Substitutions in a minibinder against Mini-ribonuclease 3

The target is Mini-ribonuclease 3 from Cyanophyceae.

Target sequence: MTLSDTQLRSLSPLALAYIGDAVYELFVRSCYLVPPQRVQAYHRQVVSQVRAEQQAHYLELLRPHLTQAEEEITRRGRNAAPKRRQRAQPADYQQATALEALMGYLYLTDSQRLVEVLSYLPLNEEAP

Starting binder: DDDDEEDDEDETEEEFRRRRFRKHARNLAGLKEFMAENGENMDPELKAKIMLAMAIAAYLMAMLAQ

Predicted structure:
């Protein structure tokens, strides 16, 4: 039996996003440990992957692979994103929060699916 | 106050590290509040996973503070 549906439904979308932000950044940082790089190159790679614009793009790449339940989590995350006066890219922030909520959800409910979903992300394809 | 959460394409490495540190600190505080409200009757396995995620956030903060 998976985690009870009642407890899963009680998880705040923001709590999921808080968890997912940490999980996602750990994953990104782990991906760039091998091969070894100079510190500046490593840092630039990490920055490029944790920016809200990149996370928003990644969520769009993932949508064809997501189940209905996973799509629902992304909608809840987008809708729960804190509203901010005068964001330069408000849609990107909302979509980044949606991606984080998805990562948190999968981390808590299905670690194999988390790894599978993360495997679709093209973290190394931007380097010429 | 929330400006710490926004990306800045021209930010320096130090500014990025501070922004990420503050983001994880706020996330950790939110998770502590969530656990105070919900943790008493929470399934032990779920509770353990959330506590591990909180430890990951703290680890990232320590890394970012170096």
């Amino acid at each position: 039996m998976t985690l009870s549906d009642t407890q899963l439904r009680s998880l705040s979308p923001l709590a999921l996003a808080y968890i997912g932000d940490a999980v996602y950044e750990l994953f990104v940082r782990s991906c760039y440990l091998v091969p070894p790089q100079r510190v500046q190159a490593y840092h630039r790679q990490v920055v490029s992957q944790v920016r809200a614009e990149q996370q928003a793009h990644y969520l769009e790449l993932l949508r064809p692979h997501l189940t209905q339940a996973e799509e629902e989590i992304t909608r809840r995350g987008r809708n729960a994103a804190p509203k901010r006066r005068q964001r330069a890219q408000p849609a990107d922030y909302q979509q980044a929060t949606a991606l984080e909520a998805l990562m948190g959800y999968l981390y808590l409910t299905d670690s194999q699916r988390l790894v599978e979903v993360l495997s679709y992300l093209p973290l190394n394809e931007e380097a010429p | 106050d929330d400006d710490d959460e926004e990306d800045d394409e021209d930010e320096t490495e130090e500014e990025f590290r501070r922004r990420r540190f503050r983001k994880h600190a706020r996330n950790l505080a939110g998770l502590k509040e969530f656990m105070a409200e919900n943790g008493e009757n929470m399934d032990p396995e779920l509770k353990a996973k959330i506590m591990l995620a909180m430890a990951i956030a703290a680890y990232l903060m320590a890394m970012l503070a170096q």

All structures and effects on binding described here are computed predictions, not laboratory measurements.

Round 1. Adding N38→K to the binder should make binding much weaker. Neither side chain at this helix 1 position holds a lasting contact with the target. Elsewhere, binder E5 loses its hydrogen bond to target Y93, but the contacts do not account for so large a drop.

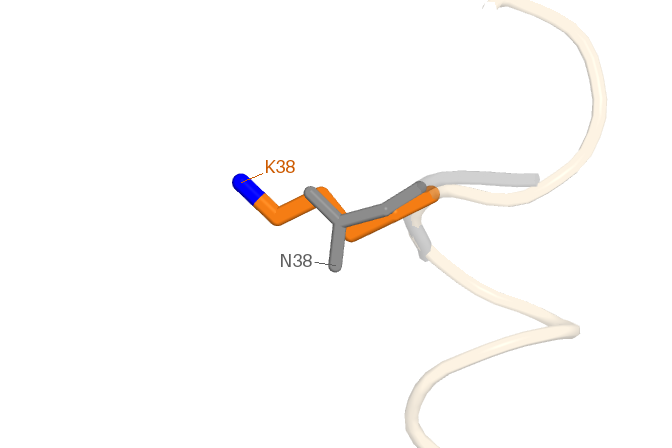
N38→K, with the old side chain gray and the new one orange; target residues, blue in these close-ups, are too distant to appear. Dashes in these pictures mark polar contacts in a single prediction; the discussion ignores those that don't recur across predictions.

Round 2. Variant G30→L is predicted to lower affinity. The helix 1 glycine only grazes target Y18, whereas leucine rests against it. However, binder L31 loses target A15 and binder I50 loses target I19, suggesting that the added bulk unsettles the neighboring hydrophobic contacts.

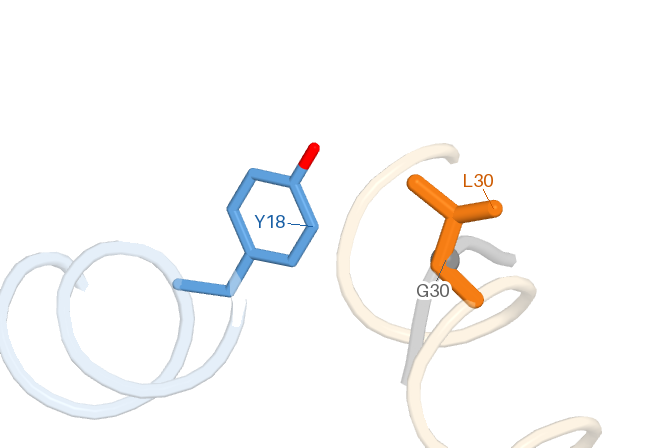
G30→L with target Y18.

Round 3. K49→H on the binder: predicted binding falls far below the best design so far. In helix 2, lysine lies along target Y107 and L108 and hydrogen-bonds to the L108 backbone. Histidine keeps Y107 and picks up target M1 but gives up L108, perhaps because a ring cannot reproduce lysine's flexible reach.

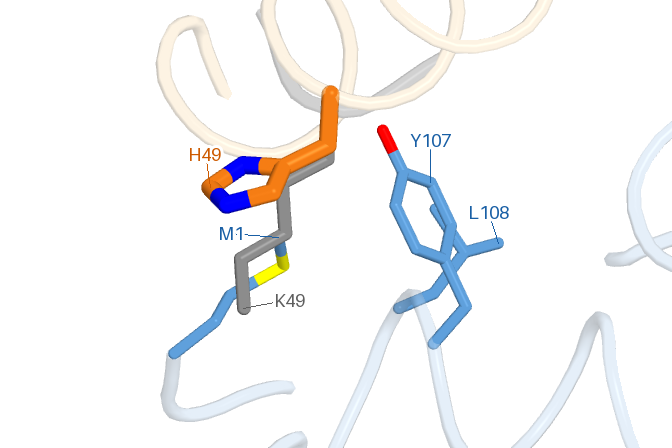
K49→H with target M1, Y107 and L108.

Round 4. With D8→E, binding should be much weaker. The aspartate, in the binder's acidic N-terminal loop, brushes target R51, while glutamate finds no regular partner. The charge is unchanged, and losing so faint a contact hardly explains the result.

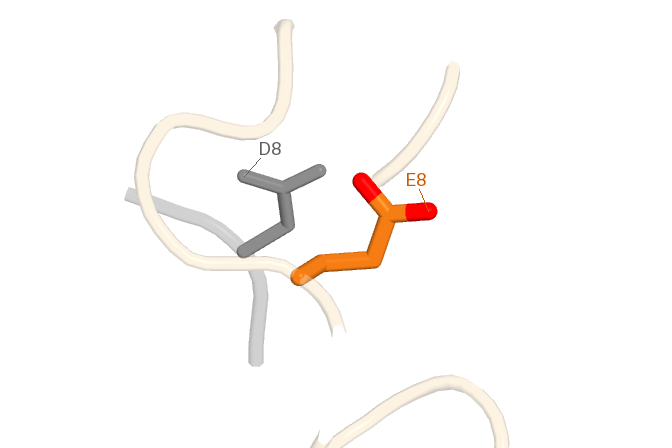
D8→E, with no target residue near enough to draw.

Round 5. Variant L60→E is expected to lower affinity sharply. The helix 2 leucine sits against target A22 and E25. Glutamate gains a hydrogen bond to the backbone of target L26, but leaves A22 and brings its negative charge close to E25. Poorer nonpolar fit, compounded by repulsion, is the likely cause.

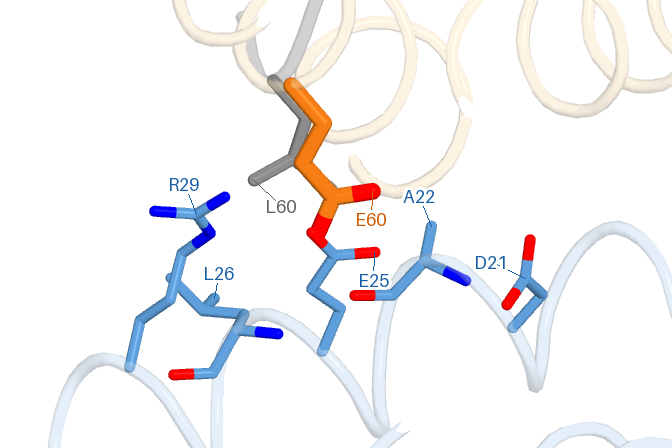
L60→E with target D21, A22, E25, L26 and R29.

Round 6. E6→R on the binder: modelled binding drops steeply. The loop glutamate forms a salt bridge with target R87, whereas arginine only skims R87 and target Y93. Reversing the charge beside a basic residue probably loosens the loop, and binder D7 also stops resting against target R51.

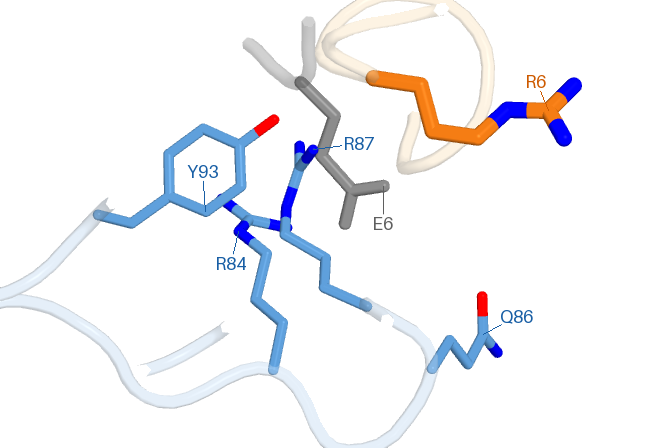
E6→R with target R84, Q86, R87 and Y93.

Round 7. Introducing E9→Q should weaken binding greatly. In this design the loop glutamate forms a salt bridge with target R51, despite lying near the like-charged target E53. Neutral glutamine hardly meets R51, and binder D7 loses its hold on target R51 and A52. The bridge may help position the loop as it sits here.

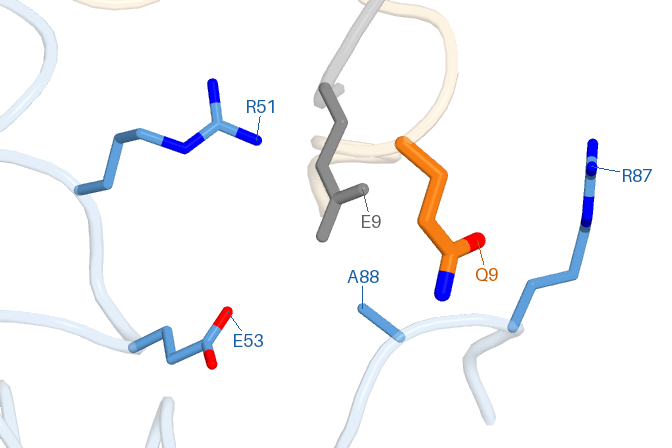
E9→Q with target R51, E53, R87 and A88.

Round 8. Variant F16→M is predicted to be strongly affinity-lowering. The helix 1 phenylalanine covers a largely nonpolar patch made of target H43, V46, V47 and V50. The methionine variant cannot be placed reliably, so its contacts are unknown, but a slender chain plausibly covers this patch less well than a ring.

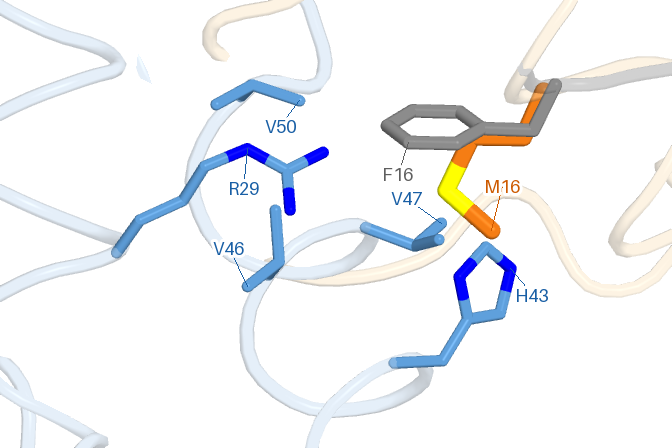
F16→M laid onto the earlier design's pose, with target R29, H43, V46, V47 and V50.

Round 9. M63→I on the binder: predicted binding stays about level. Both side chains, near the end of helix 2, only graze target R29. The bond from binder E5 to target Y93 disappears here too, so its loss alone is unlikely to explain earlier declines. The starting binder remains the best design so far.

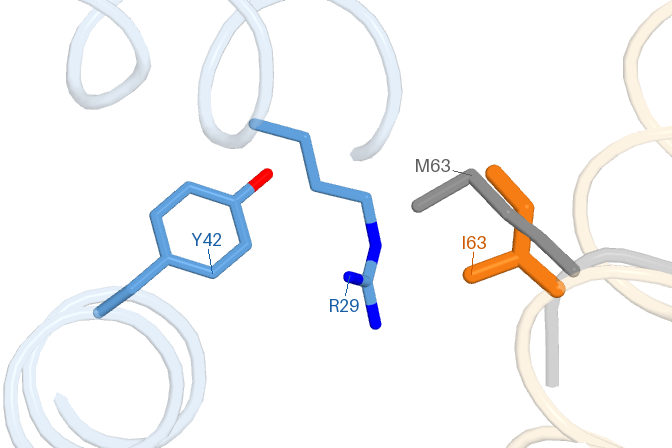
M63→I with target R29 and Y42.

Round 10. Adding L60→M should make binding far weaker. Leucine's contacts with target A22 and E25 give way to an uncertain binding arrangement. Since uncharged methionine fares poorly, as glutamate does, the position seems to depend on leucine's branched shape as well as its hydrophobicity.

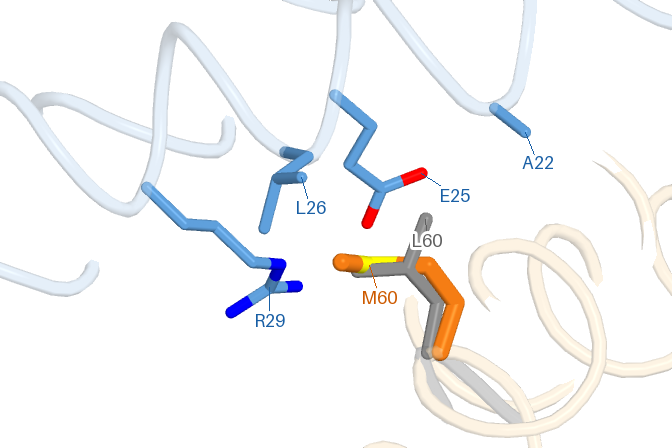
L60→M with target A22, E25, L26 and R29.

Round 11. Variant F16→L is expected to reduce affinity severely. As with methionine, no dependable pose emerges. Both replacements are hydrophobic, which suggests that the patch around target V46, V47 and V50 needs the breadth of the aromatic ring.

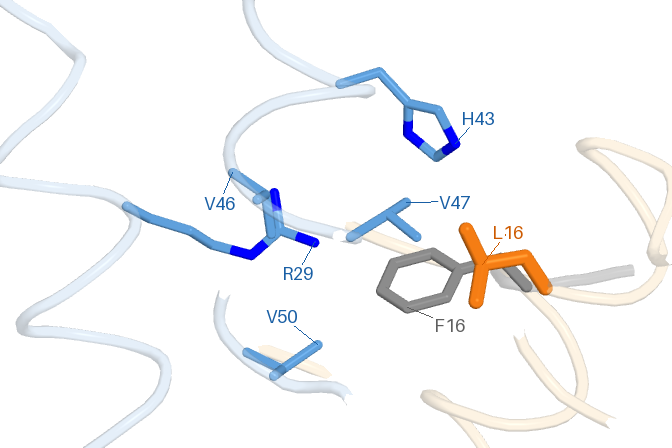
F16→L laid onto the earlier design's pose, with target R29, H43, V46, V47 and V50.

Round 12. D7→E on the binder: predicted binding rises above the best design so far. Like aspartate, the loop glutamate lies against target R51 and hydrogen-bonds to the backbone of target A52. It also nestles against A52 and target Y93, and bonds to Y93 through its own backbone. The extra methylene apparently lets the loop settle more fully, and the substitution is carried forward.

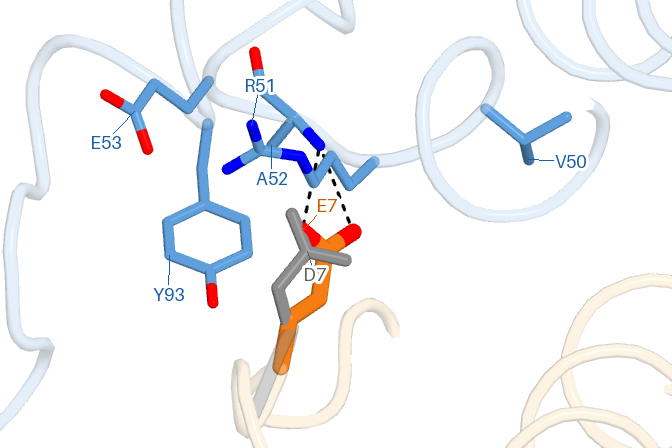
D7→E with target V50, R51, A52, E53 and Y93.

Round 13. Adding K23→R to the design that now carries E7 should make binding much weaker. The helix 1 lysine forms a salt bridge with target D21; arginine keeps it and also reaches target E100. Binder I50 slips off target L108, but the contacts leave the large decline unexplained. An added salt bridge is no guarantee of improvement.

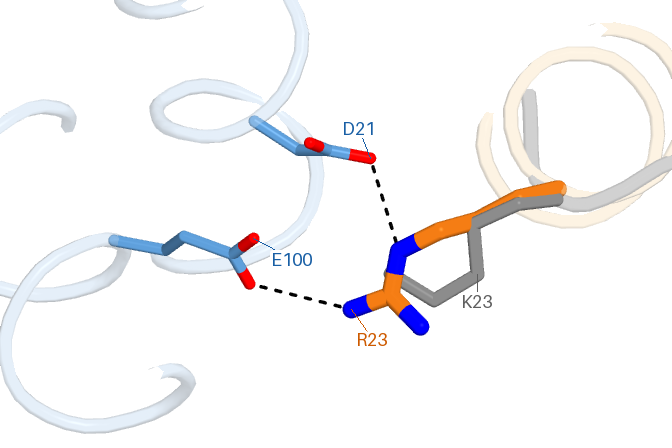
K23→R with target D21 and E100.

Round 14. Variant M63→Y is predicted to lower affinity substantially. Methionine now leans against target R29, and so does tyrosine, so the contacts reveal no cause. Given that isoleucine is tolerated earlier, the bulkier ring may simply be harder to accommodate.

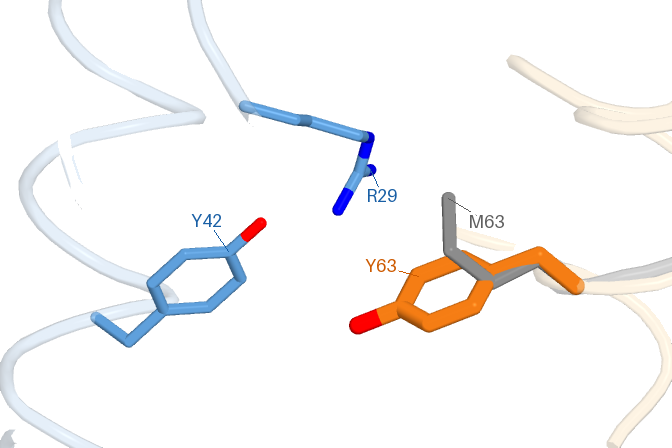
M63→Y with target R29 and Y42.

Round 15. E9→K on the binder: computed binding is essentially unchanged. In the E7 design, E9 no longer bridges to target R51 but still sits near target E53. Lysine turns that repulsion into a salt bridge, without net benefit, and is not kept. The contrast with glutamine in round 7 may reflect E9 having already lost its R51 partner.

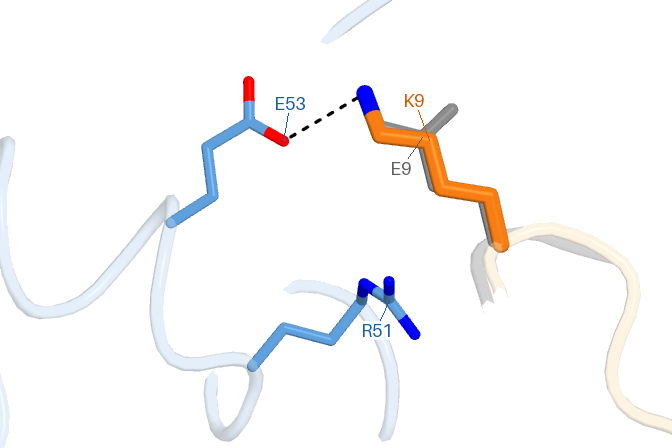
E9→K with target R51 and E53.

Round 16. With A57→I, binding should be tighter. The helix 2 alanine scarcely reaches target A22, whereas isoleucine fits against it, probably filling spare room with nonpolar surface. Binder A53 also gains a backbone hydrogen bond to target Y107, although binder H24 eases away from target D21 and binder I50 from target L108. I57 joins E7 in the best design so far.

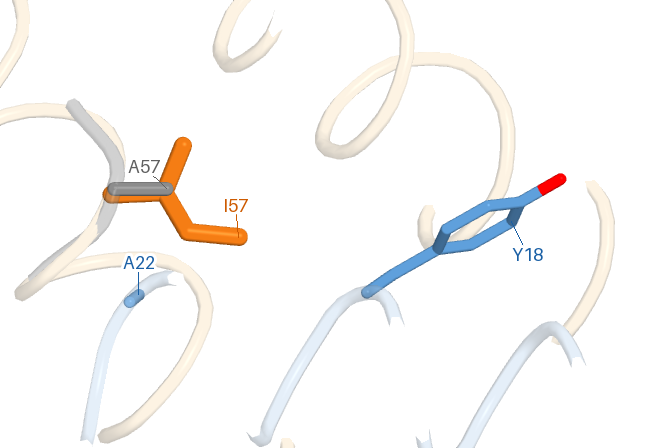
A57→I with target Y18 and A22.

Round 17. Variant D2→E is predicted to preserve affinity. Near the binder's N-terminus, aspartate only brushes target P82 and R84, and glutamate makes no lasting contact. This loop position seems to contribute little, and D2 stays.

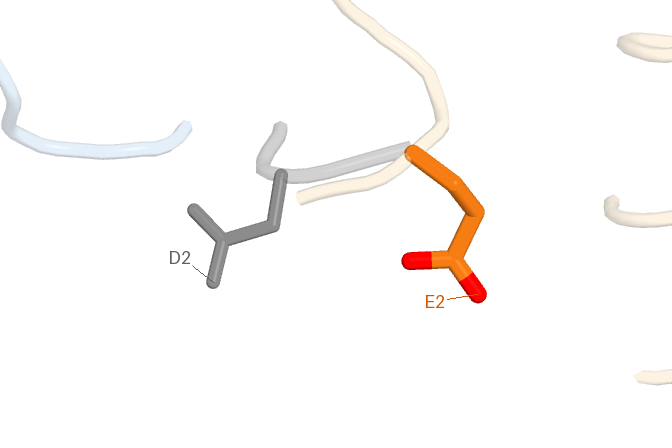
D2→E, with the old binder laid onto the new pose and no target residue near enough to draw.

Round 18. A55→M on the binder: modelled binding holds about steady. Neither residue at this helix 2 position engages the target, so the added hydrophobic surface presumably has nothing there to bury against. Alanine is retained.

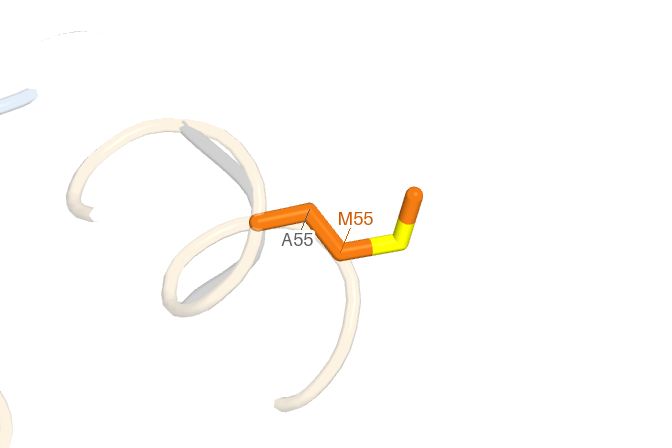
A55→M, with no target residue near enough to draw.

Round 19. Adding K49→Y should make binding far weaker. Lysine runs along target M1, Y107 and L108 and hydrogen-bonds to the L108 backbone, while the tyrosine variant yields no trustworthy pose. Together with histidine, this suggests that the site favors a flexible chain tipped with a hydrogen-bond donor over a ring.

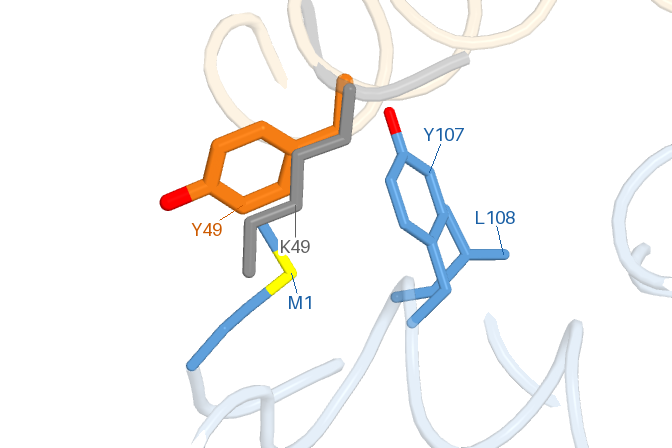
K49→Y laid onto the earlier design's pose, with target M1, Y107 and L108.

The best design overall is D7→E + A57→I, which has a confidently modelled interface and is predicted to bind more tightly than the starting binder.

Final binder: DDDDEEEDEDETEEEFRRRRFRKHARNLAGLKEFMAENGENMDPELKAKIMLAMAIIAYLMAMLAQ

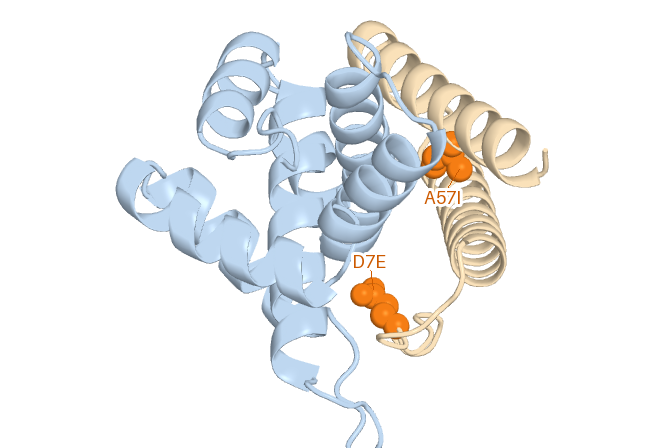
The final complex, with the target pale blue, the binder pale orange and the side chains that differ from the start as orange spheres.

Against this target, the predictions favor closely fitted nonpolar side chains on the binder's helices: an aromatic F16 over target V46, V47 and V50, and branched I57 and L60 against target A22. A flexible K49 suits target Y107 and L108. Though never varied, binder L31, F34, L46, A53 and I56 extend the nonpolar surface, while binder R20, H24 and N27 supply polar partners for target D21 and E25.

In the binder's loop, the predictions favor acidic residues facing target R87 and R51, particularly E6, the longer glutamate at position 7 and the original D8. Binder positions 2 and 55 tolerate the changes tried, as does position 9 once E7 is present.

The predictions disfavor rings at binder positions 49 and 63, a bulky residue at 30, a positive charge at 6, a negative charge at 60, and even hydrophobic replacements for F16 and L60. Binder K23 and N38 are also best left as they are, although the contacts do not show why.